User: The target is S-adenosylhomocysteine hydrolase from Acinetobacter, possibly just one domain of it, and the binder is a nanobody.

Target sequence: MNIATRMKISVANSRNNVFLSKDFMKMGSESQVRMGLQELICEKRVLRISKGVYVRAKESRLTGKVVPVNGLETVKEAINRLGYQIKESQSIKNYNSKISTQVPTGRTIAINKCSKRKFRYDNIEIFLVYY

Starting nanobody: QVQLQESGGGLVQAGGSLRLSCAASGNSISGYNMGWYRQAPGKEREFVAGINDFAIYYADSVKGRFTISRDNAKNTVYLQMNSLKPEDTAVYYCAAERPGGDELYWGQGTQVTVSS

Structure prediction before any mutation:
Amino acid sequence: MNIATRMKISVANSRNNVFLSKDFMKMGSESQVRMGLQELICEKRVLRISKGVYVRAKESRLTGKVVPVNGLETVKEAINRLGYQIKESQSIKNYNSKISTQVPTGRTIAINKCSKRKFRYDNIEIFLVYY
Amino acid sequence: QVQLQESGGGLVQAGGSLRLSCAASGNSISGYNMGWYRQAPGKEREFVAGINDFAIYYADSVKGRFTISRDNAKNTVYLQMNSLKPEDTAVYYCAAERPGGDELYWGQGTQVTVSS
């Protein structure tokens, strides 16, 4: 069984919706793991949202776009998996509500420490801020 | 389970504007993928616009003329339709998709008729 097939089975059997590329390194070389992740992306099973960070994906029945399986909650799971705590103050909730009701152009998520990590998919950027 | 009710449809002359509303009840639409479809007589239901927590999407035929928005506090989605054309005549349906779900929830539809 090749590495890509092993990776597809692992993703299919996992209860997790977040997959780090490093979690697959025991299955093969970095090159083989990268190829397996590309196959998973092509099959719409995962979506890359940050360097080395993949999430379980689905095709939206509404738009036809490939999106994180549980939307914002899956993105929050990925942020938590990287070791951040999400903090949501009333001011951040108010800010995000205004963006969402007018013309959403991204999402800001408050976290418990400074981060240079960028999260994005499908030309959507998610901003992590220390608050 | 979310329930959807559209309003704001009617008869309008070409070049005119209408604003459709979709009031949701039974659950918060926060986190949902929300959108509008339309169905003209004898045609299949087609995508018009969608909105989620991150982004807005439009069908090519309505880009620049229609604007989708949502107000989570009012649990309502809107479709502002400008520069209306006779080919925009259809029943407009609000649709909701729960993340992780595999079904669309539909409203009952509201008629939009654009006369020449």

Where do they meet?

Model: The site includes the target's strands and loops from Lys58 to Gly71, helical Leu72, the loop around Pro104, and strand residues Ile124 and Ile126. All structures and binding outcomes here are computed predictions, not measurements. Numbering is sequential along each chain, without an antibody scheme.

User: Each design builds on the baseline, the best so far, and edits carry forward only if it ranks better. What do P99K and D102T do?

Model: They are predicted to improve binding and join the baseline. In CDR3, Lys99 only grazes target Asn70, where proline packed. Thr102 keeps the backbone hydrogen bond to target Arg61. In CDR2, Asp53 gains hydrogen bonds to the target backbone at Leu72 and Gly106, so the benefit may be indirect.

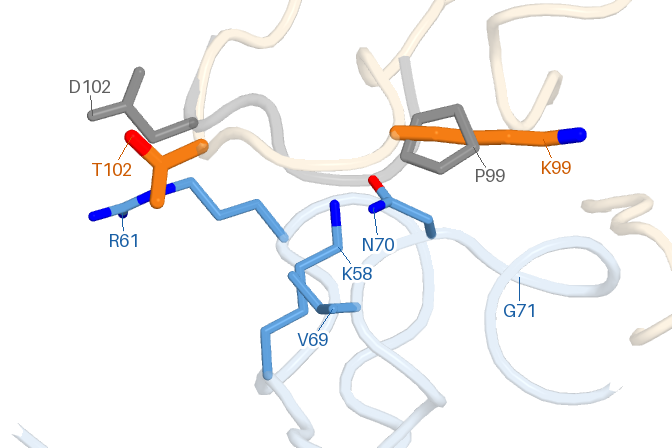
P99K and D102T, with old side chains gray, new ones orange, and target residues including Arg61 and Asn70 blue. Only one of the repeated predictions is pictured each time, with dashes for its possible hydrogen bonds; a bond that most other predictions lack is treated as absent in the text.

User: What about M34W with E97N?

Model: This design ranks far worse. Binder Met34 scarcely reached target Leu62, but Glu97 hydrogen-bonded to target Ser60 and the Arg61 backbone. Shorter, neutral asparagine may lose those bonds, or tryptophan may crowd the fold; no reliable pose emerges to tell.

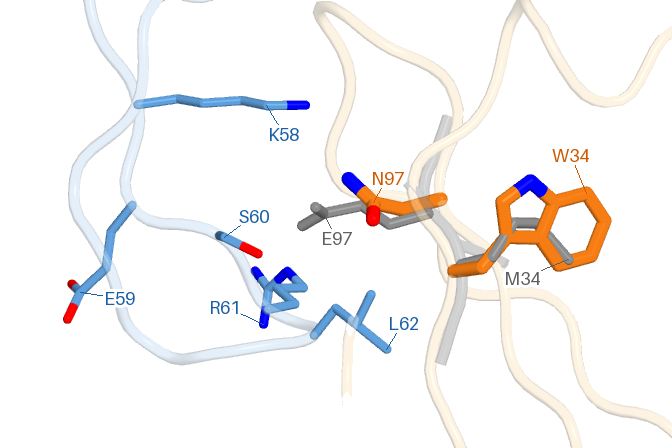
M34W and E97N laid onto the earlier pose, beside target Lys58 through Leu62.

User: And N33D with I56T?

Model: The pair is expected to enhance affinity and is kept. Binder residue 33 still just brushes target Leu62, while Thr56 loosens isoleucine's packing against target Pro104. Binder Glu97 gains a salt bridge to target Lys58, a possible source of the gain.

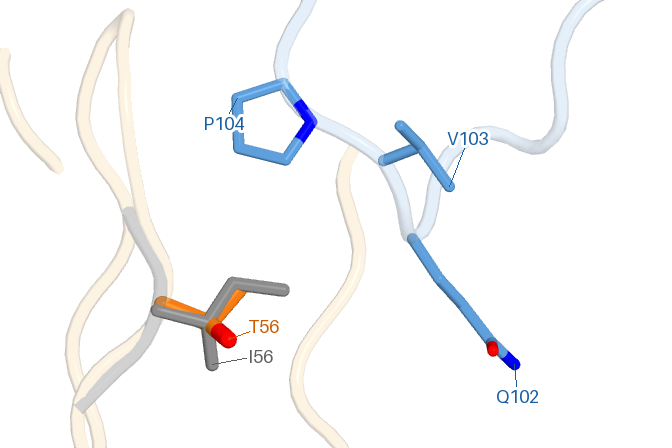
I56T beside target Gln102, Val103 and Pro104.

User: How do N52Y and T102E fare?

Model: Predicted binding is greatly reduced. Binder Asn52 made little contact, whereas tyrosine rests against target Val67 and bonds to the Pro68 backbone. Glu102 retains the backbone bond to target Arg61. The pose shifts and binder Phe54 leaves target Gly71 and Val75, suggesting that the added bulk displaces CDR2.

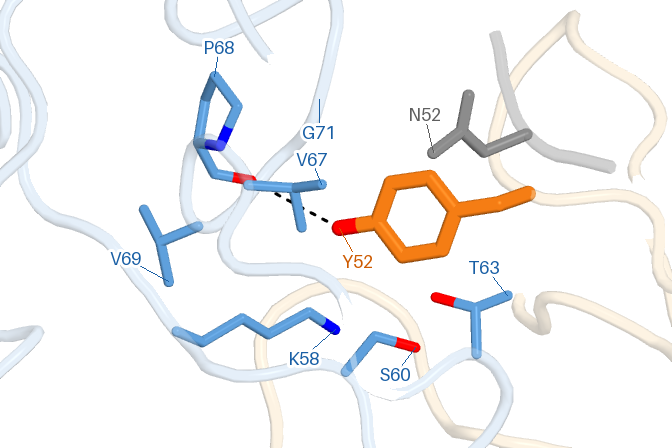
N52Y near target Val67 and Pro68.

User: What happens with Y57N and K99E?

Model: They rank worse. Binder Asn57 loses tyrosine's packing on target Lys65 but bonds to the Leu62 backbone. Glu99, replacing a loosely engaged lysine, forms a salt bridge with target Arg107 and a hydrogen bond to Tyr121. However, the pose moves, costing binder Tyr37 and Asp53 hydrogen bonds that may matter more.

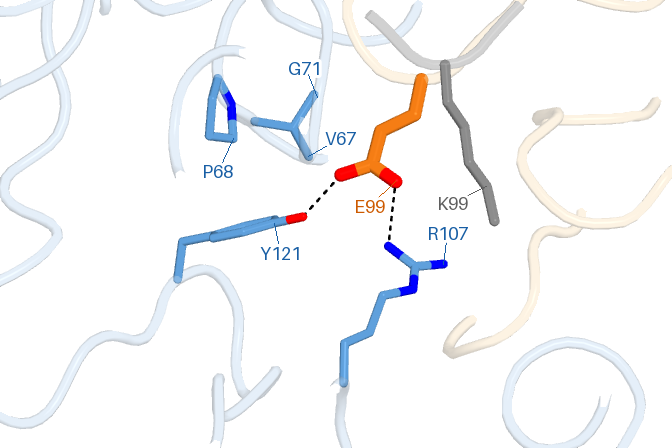
K99E near target Arg107 and Tyr121, with the old binder laid onto the new pose.

User: And D53T with K99R?

Model: They are predicted to impair binding. Binder Thr53 keeps the backbone bond to target Gly106 but loses aspartate's packing and hydrogen bond at Leu72. Arg99 stays as peripheral as lysine, and binder Glu97 loses its salt bridge.

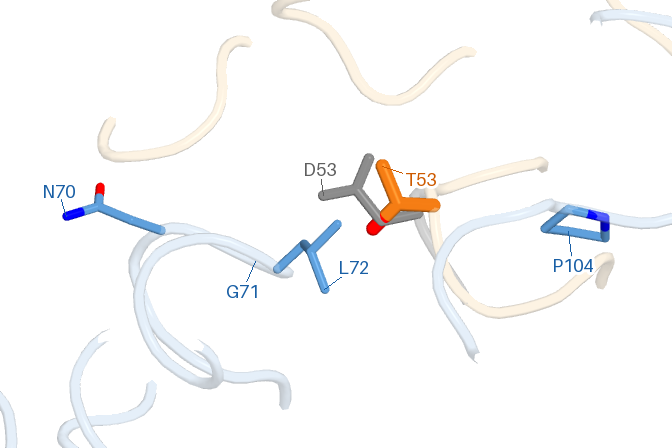
D53T beside target Gly71 and Leu72.

User: What of G100S and G101S?

Model: They are favored by the calculation and enter the baseline. Both serines keep the glycines' backbone bonds to target Asn70 and Lys58, although one to Val69 goes. Binder Lys99 gains backbone bonds to target Lys58 and Asn70. Serine is less flexible than glycine and may steady CDR3.

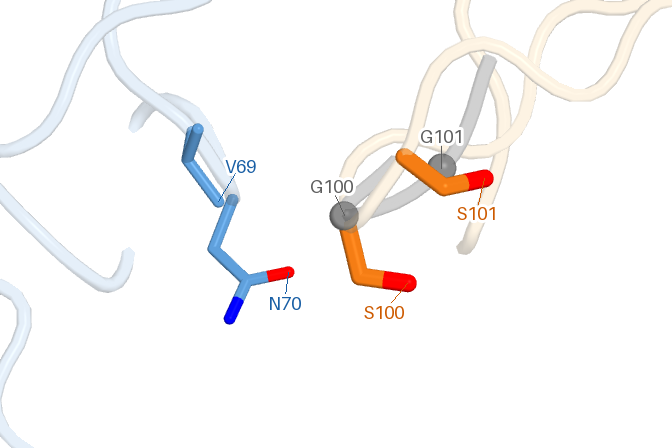
G100S and G101S beside target Val69 and Asn70.

User: How about K99E with T102P?

Model: Predicted binding is reduced. Binder Glu99 keeps lysine's contacts, but Pro102 loses threonine's packing against target Lys58 and Arg61, and CDR2's contacts rearrange. Both designs containing K99E rank worse, though neither isolates it.

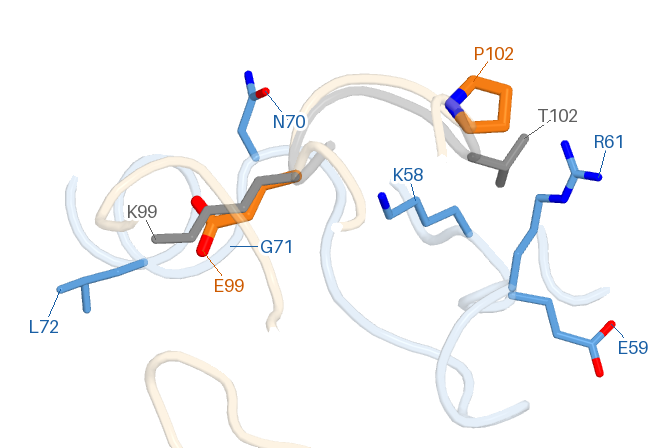
K99E and T102P near target Lys58, Arg61 and Asn70.

User: And T56I with S100N?

Model: Predicted binding is essentially unchanged, so the baseline stays. Binder Ile56 packs against target Gln102 and Pro104, which threonine only skimmed. Asn100 trades a backbone bond to target Asn70 for packing.

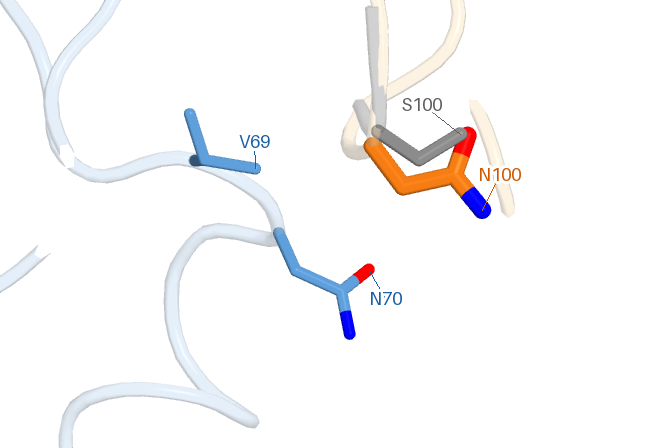
S100N beside target Val69 and Asn70.

User: What do A55R and S101T do?

Model: The design ranks about the same. Binder Arg55 lies against target Ile124 as alanine did, and Thr101 preserves the backbone bond to target Lys58. The larger side chains find no new partners.

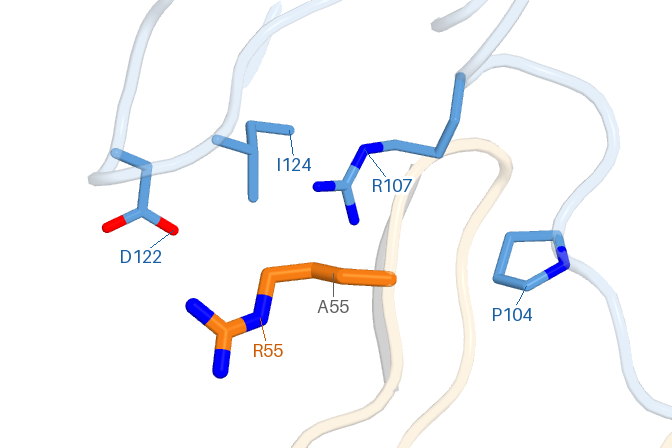
A55R near target Asp122 and Ile124.

User: And A95S with T102I?

Model: Expected affinity is about the same. Binder residue 95 remains at the fringe of target Leu62. Ile102 reproduces threonine's contacts with target Lys58 and Arg61, suggesting the hydroxyl is dispensable.

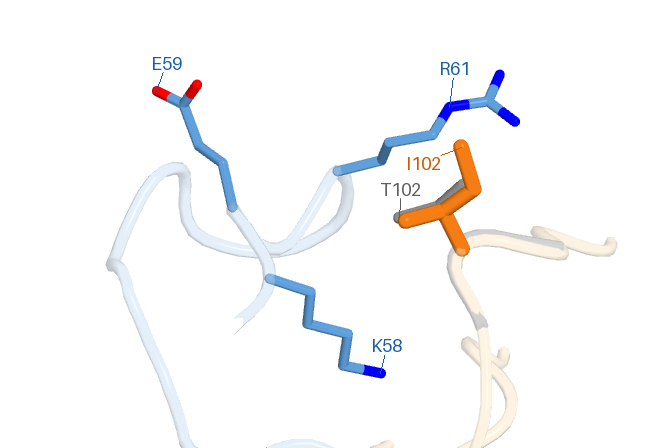
T102I beside target Lys58, Glu59 and Arg61.

User: What about F54N with E97L?

Model: They are strongly disfavored by the calculation, and no dependable pose results. Binder Phe54 nestled among target Leu72, Val75, Tyr121, Ile124 and Ile126, a hydrophobic patch poorly suited to asparagine. Leucine cannot make Glu97's polar bonds to target Lys58 and Ser60. Either loss could be responsible.

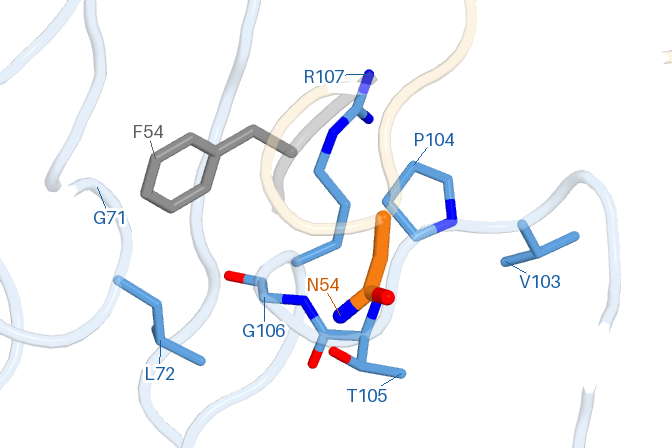
F54N laid onto the earlier pose, near target Leu72, Gly106 and Arg107.

User: How do Y58M and A95Y fare?

Model: They are expected to reduce affinity. Binder residue 58 has no stable contact either way. Tyr95 reaches beyond alanine to pack on target Arg61 and Leu62 and bond to the latter's backbone. Binder Tyr37 loses its own hold there, so one tyrosine seems to displace the other.

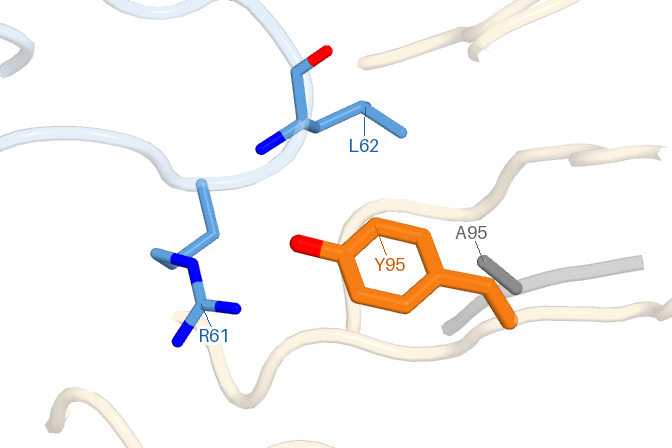
A95Y beside target Arg61 and Leu62.

User: And A95T with T102N?

Model: This design ranks about level with the baseline. Binder Thr95, like alanine, hardly meets target Leu62. Asn102 gives up threonine's packing but keeps the backbone bond to target Arg61, so that packing appears optional.

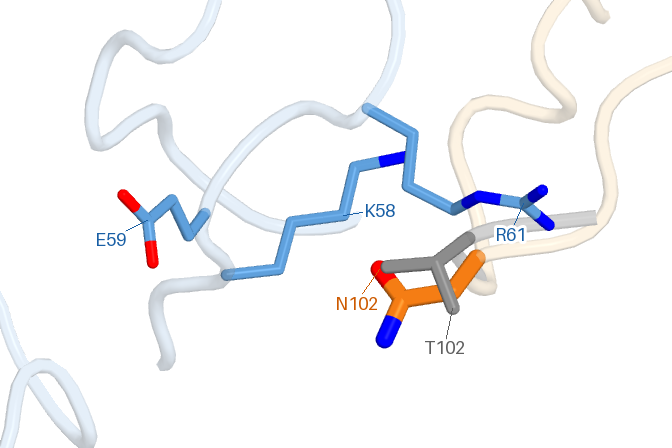
T102N near target Lys58, Glu59 and Arg61.

User: What happens with T56I and L104R?

Model: Predicted binding hardly changes. Binder Ile56 restores packing on target Pro104. Arg104 loses leucine's contact with target Leu62 and bonds to the Arg61 backbone, but brings two positive charges together, perhaps cancelling any gain.

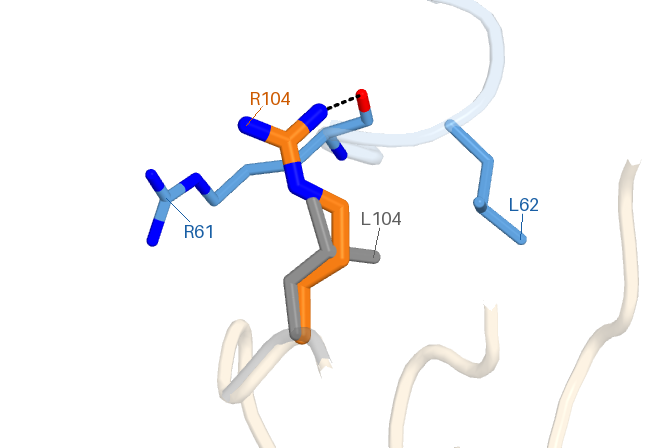
L104R beside target Arg61 and Leu62.

User: And D53G with Y57D?

Model: They are predicted to impair binding severely. Binder Gly53 loses aspartate's bonds to target Leu72 and Gly106, and binder Phe54 sheds part of its packing. Asp57 swaps tyrosine's packing on target Thr63 and Lys65 for a salt bridge to that lysine, apparently too little compensation.

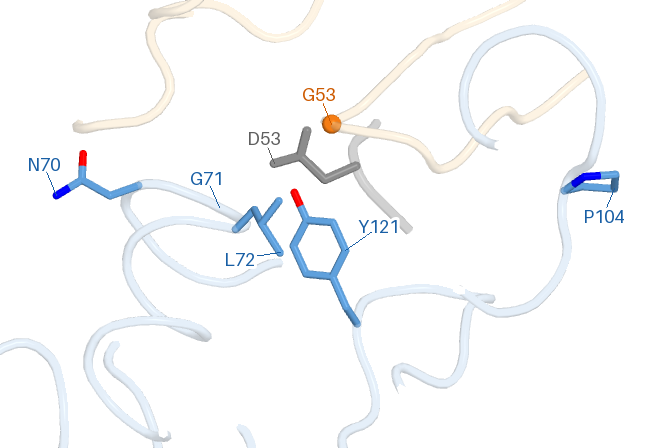
D53G near target Leu72 and Tyr121.

User: What about D33I with K99W?

Model: The design ranks far worse. Binder Ile33, like aspartate, makes only glancing contacts. Trp99 spreads across target Val67, Asn70 and Gly71, but both it and binder Ser100 lose backbone bonds to Asn70. Bulk may distort CDR3, and removing a negative charge near target Lys58 may also cost.

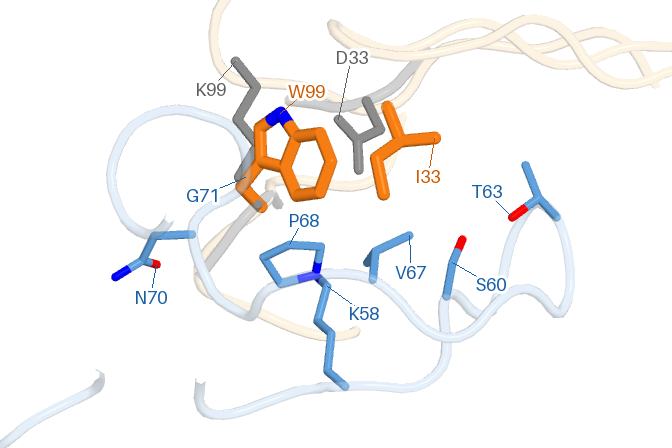
D33I and K99W near target Lys58, Val67 and Asn70.

User: And D33S with G35L?

Model: They are expected to reduce affinity sharply. Binder Ser33 remains marginal, while Leu35 presses against target Leu62, which glycine hardly reached. Binder Phe47, Phe54 and Ala55 each lose some packing. Crowding is plausible, though this design also removes Asp33's charge.

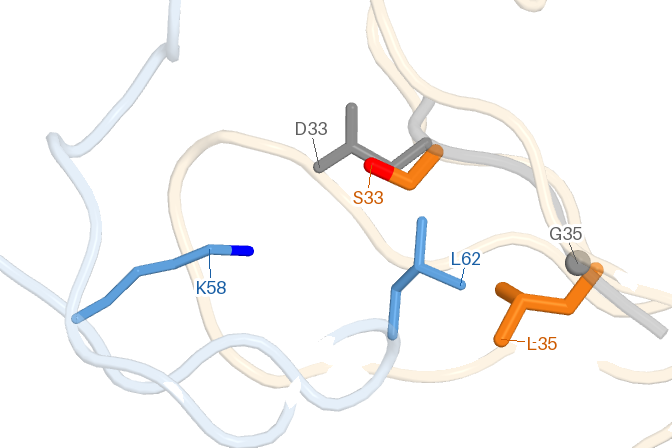
D33S and G35L beside target Lys58 and Leu62.

User: Which design is best overall?

Model: The one carrying N33D, I56T, P99K, G100S, G101S and D102T. It ranks far better than the start, with a confidently predicted interface, although the edits arrive in pairs and none earns individual credit.

Final nanobody: QVQLQESGGGLVQAGGSLRLSCAASGNSISGYDMGWYRQAPGKEREFVAGINDFATYYADSVKGRFTISRDNAKNTVYLQMNSLKPEDTAVYYCAAERKSSTELYWGQGTQVTVSS

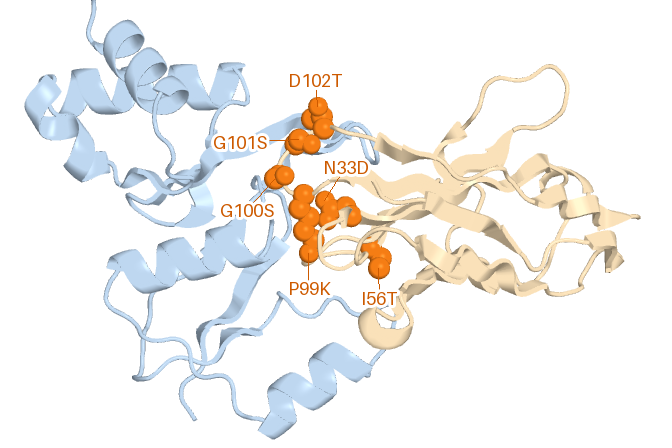
The final complex, with the target pale blue, the binder pale orange and changed side chains as orange spheres.

User: What does this target want from a binder?

Model: The predictions favor an aromatic Phe54 in the hydrophobic patch around target Leu72 and Ile124, with binder Asp53 bonding to the nearby backbone. They favor acidic Glu97 facing target Lys58 and Ser60, and binder Tyr37, Phe47, Tyr57 and Leu104 packed around the target's Leu62 loop. In CDR3, residues 98 to 102 hold on mainly through backbone bonds, with small polar residues suiting 100 and 101 and several side chains tolerated at 102.

They disfavor designs that add bulk at binder positions 35, 52 or 95, put glutamate or tryptophan at 99, or replace Asp33, Asp53, Phe54, Tyr57 or Glu97. New contacts tend not to pay when they dislodge those that already carry the interface.